Scientist: What surface of the target does the binder cover?

Colleague: A largely helical patch of RPC9, a subunit of RNA polymerase III, here from araneoid spiders. It mixes hydrophobic side chains with serines, prolines and a few charges. Structures and outcomes alike are computed: each effect comes from comparing predicted interfaces, not from measurement.

Scientist: Here is the target: MHPDATDPYAQIKNELINRSGESSQQEIRKLLSGEELGSRKPSELLRNMKRHAESLNVDNKLMTKLFLQHLPSSVQTILAAVSDLTLDKAADIADRILEVSPSPIETFSVSNKKEQP

And the starting antibody Fv: VH: EVQLVESGGGVVQPGGSLRLSCVASGFTFRNALINWVRQAPGKGLEWVAFVMLGVDLIYYAESVRGRFTISRDDSKNTVFLQMDSLRPEDTAIYYCAKIQFIRIGGDVTMTLEHWGQGTLVTVSS VL: QSALTQPASVSGSPGQSITISCTGTTSDIGGTNFVSWYQQHPGKAPKAIIFDVSFRPSGISNRFSGSKFGNTASLTISGLQAEDEADYYCAAYAAGKGVLFGGGTKVTVL

Predicted structure:
């Protein structure tokens, strides 16, 4: 079973559209689908997202939800324990988690009973 | 080599206080996610709290919130668990344990890979 | 509630396979892959034997395997040996709840 990363955006997308004028649709699309974490630091991704959101009047709650959706789910799980999470704190924590993650462990075994379709 | 060594356990009366130490080595201390996990005699494992040592990220289990406080001394690579208003049900071996984050393809997962030997806390009259 | 449910004990003869179940909620087990298994011999600290549902850390025998179906994770020990006699705990990393442990399963080798 996979987390459904694309379905969580439906509510966020609708909220962004409702808060923005039509001339901002290109920047909305960029926030929703044009920014992937890739190999970047979470804080670098956040800075890019803030730049795109600058003209969109996005509040911190919505921006936080959107930013979290771009992070690995393990990072999201840790961040869910943080009271009064701010964007800068979320990015700092995420940066630190991903900095200390080692290279892939070389000796893995996959169970024959991996989750079935 | 990652090592975690707990100390500070002992016998205390109900309502008393005790401070546990977890001394760490073999990893970048300020970015680690350290957990306290306890095990009452003859019982299972119970998570108590975690801390990320380079930021102000501390989270407590409901059963200890308001009574236990985590602090750290980065110069000594040490995490402390201050336990106040102790109760008989706090009697347990207390372990410190480090989460290992593991990259698998494009994802990151986690497990409690490294554990100390534990220190015994007994709360009795 | 939110506690992970394991059988209290499981036994088997040498060479047999045994399976330990770990059941939780969708939020704790079904919707996540952050399920781990820990082995604990008497007087020792727990040791991780399975993480991310089905992966083994380096040095863990391939006789240990893990799986998940719905809200139930499973640990299977094949070719049961005397040294497998220990307590086994499942754990899940649940959003907003820290680490949830199962109650533990004592494995006895007959």
């Amino acid at each position: 079973m996979h987390p459904d990363a694309t379905d969580p955006y439906a509510q966020i997308k609708n909220e962004l559209i409702n808060r923005s004028g039509e001339s901002s649709q290109q920047e909305i699309r960029k926030l929703l689908s044009g920014e992937e974490l890739g190999s970047r630091k979470p804080s670098e991704l956040l800075r890019n997202m803030k730049r795109h959101a600058e003209s969109l009047n996005v509040d911190n709650k919505l921006m936080t939800k959107l930013f979290l959706q771009h992070l690995p789910s393990s990072v999201q799980t840790i961040l869910a324990a943080v009271s009064d999470l701010t964007l800068d704190k979320a990015a700092d924590i995420a940066d630190r988690i991903l900095e200390v993650s080692p290279s892939p462990i070389e000796t893995f075994s996959v169970s024959n009973k991996k989750e079935q379709p | 080599e990652v090592q975690l060594v707990e100390s500070g356990g002992g016998v205390v009366q109900p309502g008393g206080s005790l401070r546990l130490s977890c001394v760490a080595s073999g990893f970048t201390f300020r970015n680690a996610l350290i957990n306290w996990v306890r095990q009452a005699p003859g019982k299972g494992l119970e998570w108590v709290a975690f801390v990320m040592l380079g930021v102000d990220l501390i989270y407590y289990a409901e059963s200890v919130r308001g009574r236990f406080t985590i602090s750290r001394d980065d110069s000594k690579n040490t995490v402390f668990l201050q336990m106040d208003s102790l109760r008989p049900e706090d009697t347990a071996i207390y372990y410190c344990a480090k989460i290992q984050f593991i990259r698998i393809g494009g994802d990151v997962t986690m497990t409690l890979e490294h554990w100390g030997q534990g220190t015994l806390v007994t709360v009795s009259s | 509630q939110s506690a992970l449910t394991q059988p209290a004990s499981v036994s088997g003869s040498p060479g047999q396979s045994i399976t330990i179940s770990c059941t939780g909620t969708t939020s704790d087990i079904g919707g996540t892959n952050f399920v781990s298994w820990y082995q604990q011999h008497p007087g020792k600290a727990p040791k991780a034997i399975i993480f991310d549902v089905s992966f083994r850390p380096s040095g863990i025998s391939n006789r240990f395997s893990g799986s998940k179906f719905g809200n139930t994770a499973s640990l299977t020990i094949s070719g049961l040996q005397a040294e497998d006699e220990a307590d086994y705990y499942c754990a899940a990393y649940a959003a907003g709840k820290g680490v949830l442990f199962g109650g533990g399963t004592k494995v006895t080798v007959l």

Numbering is sequential along each chain. Let's mark binder residues VH or VL and leave the target's unmarked. What does VH Leu33Tyr/Gly54Glu/Asp107Ile do?

Colleague: Computed binding goes down sharply from the start, our running best. VH Leu33 in CDR-H1 rests against Ile78, while the other two only graze the target. A bulky tyrosine may crowd Ile78, but the variant has no reliable placement to show this.

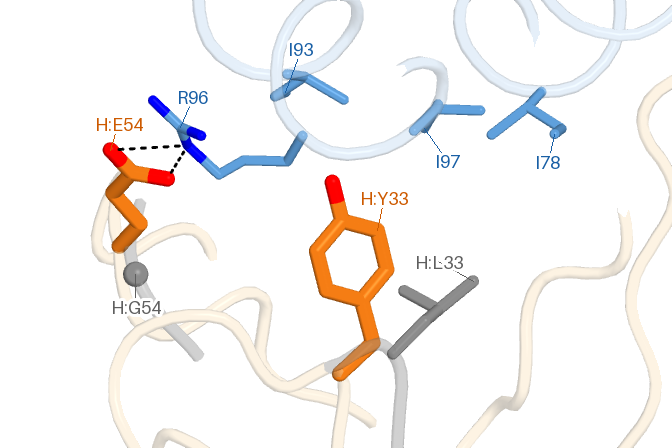
VH Leu33Tyr/Gly54Glu near Ile78, Ile93, Arg96 and Ile97, with old side chains gray, new ones orange and target residues blue. Only one of the repeated predictions is pictured each time, with dashes for its possible hydrogen bonds; a bond that most other predictions lack is treated as absent in the text.

Scientist: And VH Asn31Lys/Gly54Leu/Tyr59Phe?

Colleague: It is a poorer predicted binder. VH Asn31 hydrogen-bonds to Arg96 and Glu99, and VH Tyr59 touches Ala81. Lysine would bring positive charge beside Arg96, and leucine would add bulk there. The docking is too uncertain to blame either.

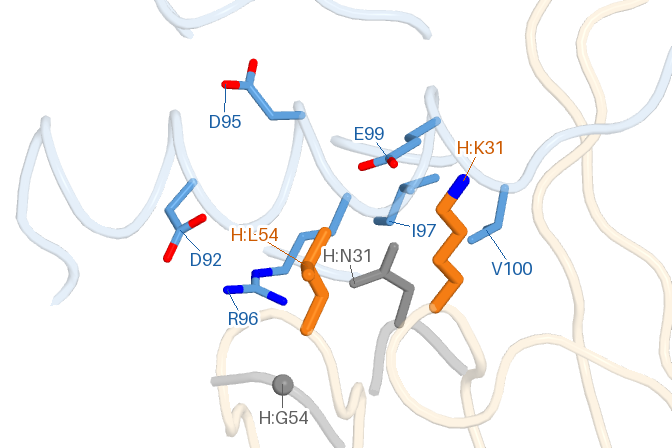
VH Asn31Lys/Gly54Leu near Arg96, Glu99 and Val100, with the variant laid onto the earlier pose.

Scientist: What about VH Phe101Ser/Ile102Phe with VL Tyr93Thr?

Colleague: That is predicted to weaken binding, and no dependable pose emerges. In CDR-H3, VH Phe101 lies against Ile78, Ile97 and Ser101, and VH Ile102 meets Phe108; VL Tyr93 only brushes Thr77. Serine is probably too small and polar to cover the two isoleucines.

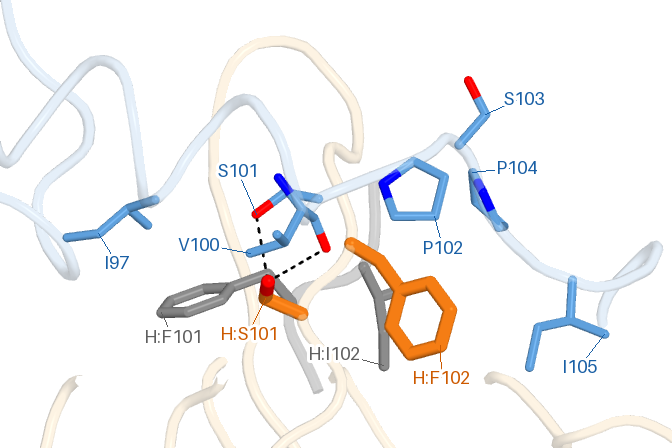
VH Phe101Ser/Ile102Phe near Ile97, Ser101 and Pro104.

Scientist: How does VH Ile104Val with VL Gly96Tyr fare?

Colleague: Computed binding is about level, so the running best stays. The tyrosine in CDR-L3 reaches Ala80, while the valine gives up a faint touch on Phe108. Elsewhere, VH Phe50 leaves Ala81 and two VL hydrogen bonds disappear, perhaps cancelling the gain.

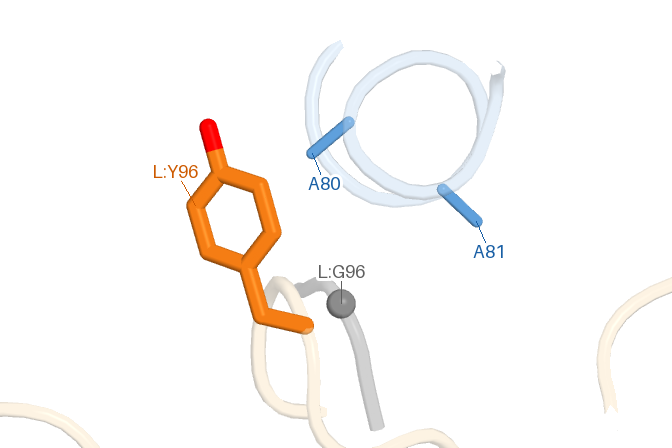
VL Gly96Tyr beside Ala80 and Ala81.

Scientist: And VH Phe101Asn with VL Phe34Leu?

Colleague: A much poorer predicted binder, with no trustworthy placement. Two rings go at once: one from Ile78 and Ile97, the other, in CDR-L1, from Ser73 and Ser74. An amide is a poor match for isoleucines, though the leucine may contribute too.

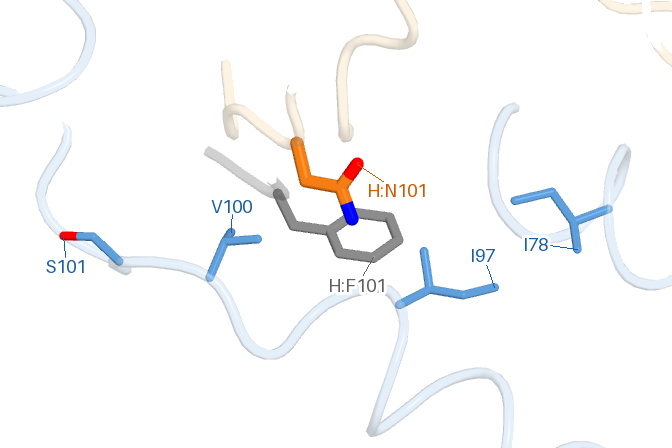
VH Phe101Asn near Ile78, Ile97 and Ser101.

Scientist: What happens with VH Asn31Tyr/Glu113Leu and VL Thr32Ser?

Colleague: Computed binding goes up, and this becomes the running best. VH Tyr31 loses asparagine's hydrogen bonds but still lies against Arg96 and Val100. VH Leu113 reaches Phe108, where glutamate had no lasting contact, and leucine suits an aromatic neighbour. VL Ser32 makes no regular contact. New contacts form with Ile105, and VH Arg30 no longer sits near the like-charged Arg96, so the credit can't be assigned.

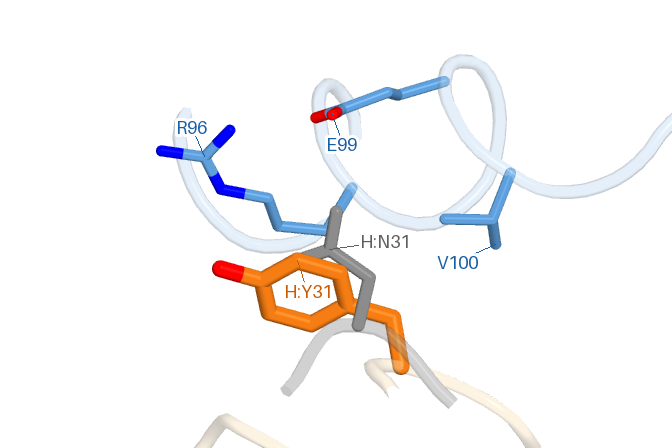
VH Asn31Tyr beside Arg96, Glu99 and Val100.

Scientist: From there, VL Phe34Tyr/Phe55Asn?

Colleague: Predicted binding hardly changes, and neither replacement is kept. VL Tyr34 covers Ser73 and Ser74 as phenylalanine did, while VL Asn55 in CDR-L2 lets go of Ile105. The pose shifts, and CDR-H3 trades Ile105 for Pro104 and Thr107, suggesting that this edge has more than one workable arrangement.

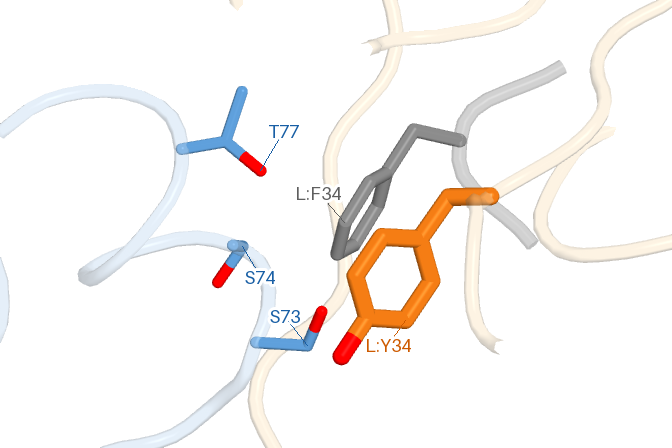
VL Phe34Tyr near Ser73, Ser74 and Thr77.

Scientist: What of VH Tyr31Leu/Arg103Ser/Asp107Gln?

Colleague: The prediction is for weaker binding. VH Leu31 touches Glu99 and Val100 but leaves Arg96, and VH Arg30 is again close to that arginine. VH Ser103 keeps the backbone hydrogen bonds, VH Gln107 loses a marginal touch on Pro72, and VH Met52 slips off Ile93. The cost may lie in a looser fit along the Arg96 helix.

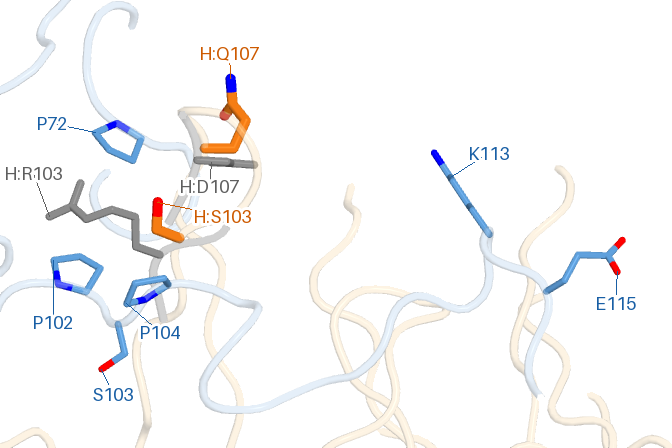
VH Arg103Ser/Asp107Gln near Pro72, Pro102, Ser103 and Pro104.

Scientist: And VH Leu33Phe/Met52Asp?

Colleague: Computed binding falls steeply, and the binder finds no convincing position. VH Met52 in CDR-H2 lies across Ile93, Arg96 and Ile97. Aspartate might seem a partner for arginine, but it would also put charge against two isoleucines. A ring at VH 33 may again crowd Ile78.

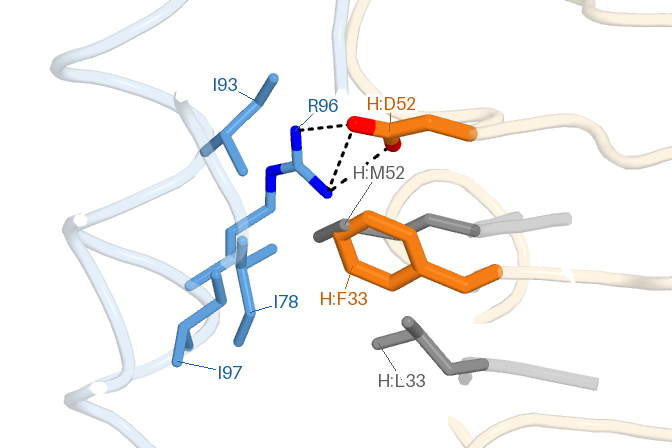
VH Leu33Phe/Met52Asp near Ile78, Ile93, Arg96 and Ile97.

Scientist: How about VH Leu113Arg with VL Asn33Leu?

Colleague: This variant is a poorer predicted binder. The arginine abandons Phe108 and merely skims Thr107, while VL Leu33 just brushes Thr77. Contacts with Ile105 also go, despite new hydrogen bonds to Lys89 and Ser73. I infer that VH 113 is better hydrophobic than charged.

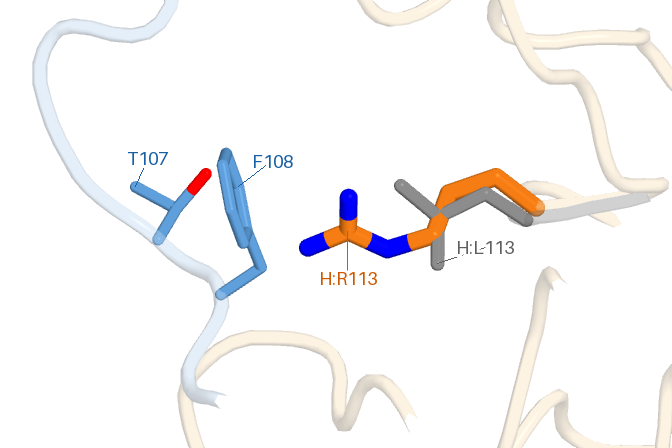
VH Leu113Arg near Thr107 and Phe108.

Scientist: What comes of VH Tyr31Lys/Arg103Thr with VL Asp52Gly/Phe55Trp?

Colleague: They are predicted to weaken binding greatly. That is despite a salt bridge from VH Lys31 to Glu99, and VL Trp55 trading Ile105 for Pro104, Val110, Lys113 and Gln116. VH Thr103 hydrogen-bonds to Ser101 and Pro102, and VL Gly52 stays clear. However, VH Leu33 loses Ile78 and VH Met110 loses Thr77. Peripheral gains apparently don't repay a loosened centre.

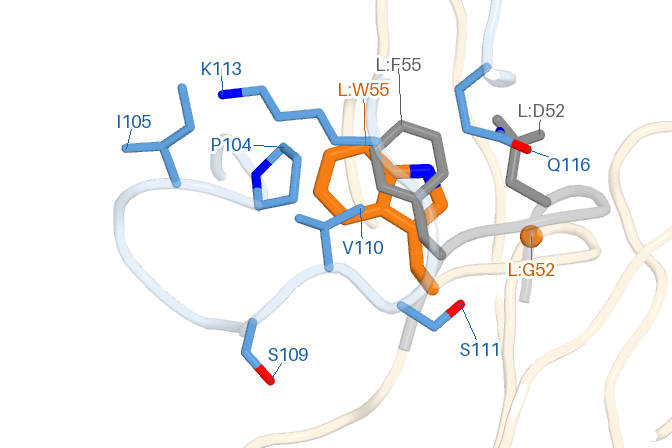
VL Asp52Gly/Phe55Trp near Pro104, Ile105, Val110, Lys113 and Gln116.

Scientist: And VH Tyr31Phe/Phe101Leu?

Colleague: Computed binding goes down. VH Phe31 keeps tyrosine's contacts with Arg96 and Val100. VH Leu101, however, leaves Ile78, Ile97 and Ser101 for Pro102 and the Ser103 backbone, and VH Met52 loses Ile93. The leucine is the likelier cause, suggesting that being hydrophobic isn't enough here without the ring's breadth.

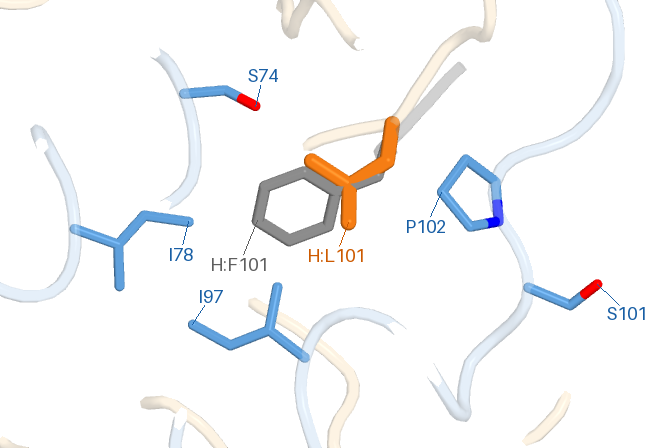
VH Phe101Leu near Ile78, Ile97, Ser101 and Pro102.

Scientist: What does VH Val108His with VL Arg56Glu give?

Colleague: A far poorer predicted binder. The histidine still touches Pro72, but the backbone hydrogen bond to Ser74 is gone, perhaps because the larger side chain displaces the loop. VL Glu56 loses arginine's hydrogen bond to the Val110 backbone and only grazes Phe108. Either loss could matter.

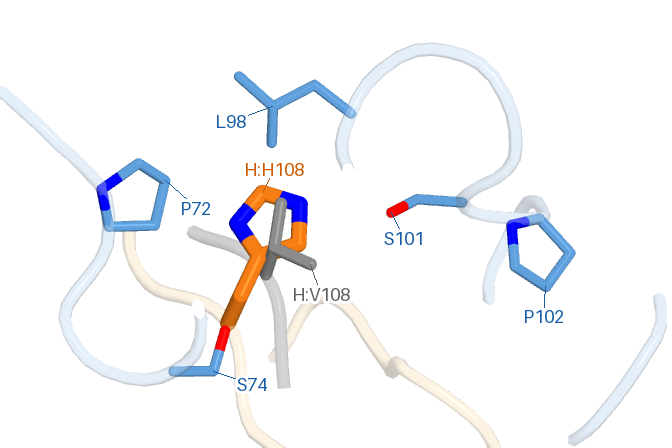
VH Val108His near Pro72, Ser74 and Leu98.

Scientist: And VH Ala32Ser/Ile99Thr/Thr109Val with VL Phe34His?

Colleague: These are predicted to strengthen binding, and all carry into the new running best. VL His34 stays against Ser73 and Ser74 while adding hydrogen bonds to Ser73 and the Ser74 backbone. A polar ring suits serines, making it a plausible contributor. The VH replacements have little or no target contact but might reshape the loops: VH Ile102 gains Pro104, and VH Arg103 moves from Ile105 to Leu98 and Ser101.

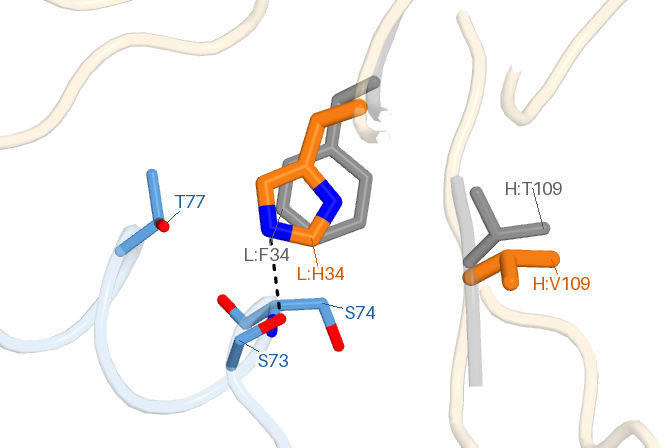
VL Phe34His and VH Thr109Val near Ser73, Ser74 and Thr77.

Scientist: What about VH Arg103Tyr with VL Ala95Phe?

Colleague: Computed binding drops a long way. VH Arg103 lies along Leu98, Ser101 and Pro102, hydrogen-bonding to their backbone; tyrosine keeps only the bond to Leu98. VH Ile102 also loses Pro104. VL Phe95 gains Gln76, Thr77 and Ala80, yet the pair loses overall. Arginine's long, flexible side chain may follow this stretch better than a ring.

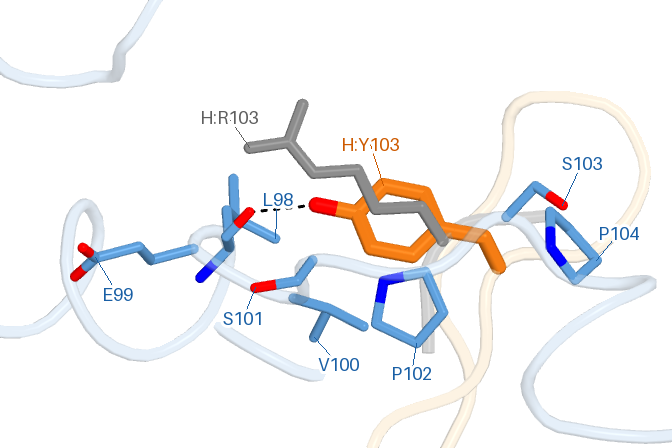
VH Arg103Tyr near Leu98, Ser101 and Pro102.

Scientist: How does VH Asp56Pro with VL Phe55Lys turn out?

Colleague: It is a better predicted binder and takes over as the running best. Neither new residue holds the target: a salt bridge to Lys89 goes, as do the ring's contacts with Phe108 and Val110, and VL His34 loses part of its hold on the serines. Meanwhile VH Gln100 and VH Ile102 gain Thr107, and VH Ile104 moves from Phe108 to Pro104. CDR-H3 may be settling better, but the contacts don't clearly explain the gain.

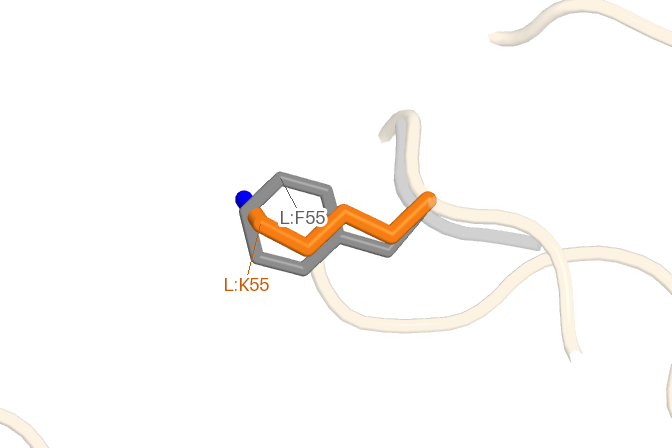
VL Phe55Lys, with the old binder laid onto the new pose and no target residue close enough to draw.

Scientist: And VH Tyr31Ala/Tyr59Trp/Phe101Ile?

Colleague: Predicted binding weakens markedly, with no reliable docking. Alanine removes the ring against Arg96, tryptophan adds bulk at Ala81, and isoleucine replaces the ring on Ile78 and Ile97. This fits the other replacements of VH Phe101, though none isolates it.

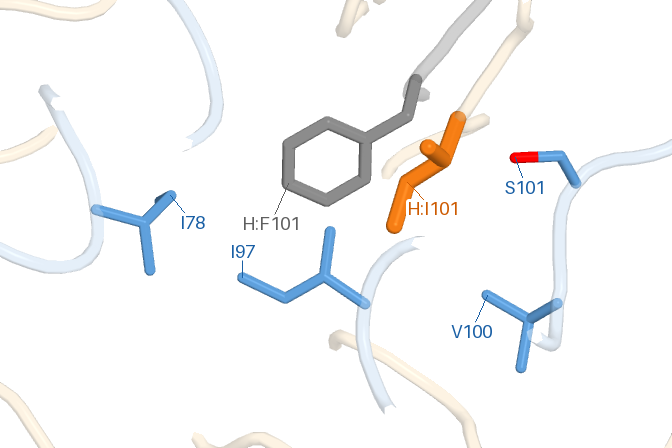
VH Phe101Ile near Ile78, Ile97 and Ser101.

Scientist: Which design is best overall?

Colleague: The one carrying VH Asn31Tyr/Ala32Ser/Asp56Pro/Ile99Thr/Thr109Val/Glu113Leu and VL Thr32Ser/Phe34His/Phe55Lys. It is a far better predicted binder than the start, with moderate confidence in its modelled interface.

Its sequence is: VH: EVQLVESGGGVVQPGGSLRLSCVASGFTFRYSLINWVRQAPGKGLEWVAFVMLGVPLIYYAESVRGRFTISRDDSKNTVFLQMDSLRPEDTAIYYCAKTQFIRIGGDVVMTLLHWGQGTLVTVSS VL: QSALTQPASVSGSPGQSITISCTGTTSDIGGSNHVSWYQQHPGKAPKAIIFDVSKRPSGISNRFSGSKFGNTASLTISGLQAEDEADYYCAAYAAGKGVLFGGGTKVTVL

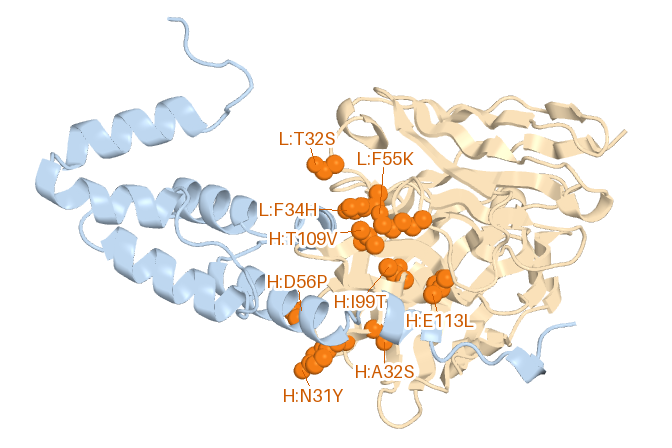
The whole final complex, with the target pale blue, the binder pale orange and side chains that differ from the start as orange spheres.

Scientist: So what does this target want from a binder?

Colleague: The predictions favor hydrophobic cover for Ile78, Ile93 and Ile97: phenylalanine at VH 101, methionine at VH 52 and leucine at VH 33, supported by VH Phe50 and VH Met110. Around that centre, they favor tyrosine at VH 31 against Arg96, arginine at VH 103 along Leu98 to Pro102, a compact valine at VH 108 by Pro72 and Ser74, leucine at VH 113 on Phe108, and histidine at VL 34 beside the serines.

They disfavor losing the ring at VH 101, adding one at VH 33, putting charge at VH 52 or VH 113, and gaining edge contacts at the centre's expense. The salt bridge to Lys89 and the ring at VL 55 appear dispensable. Because every variant combines replacements, each of these preferences remains an inference.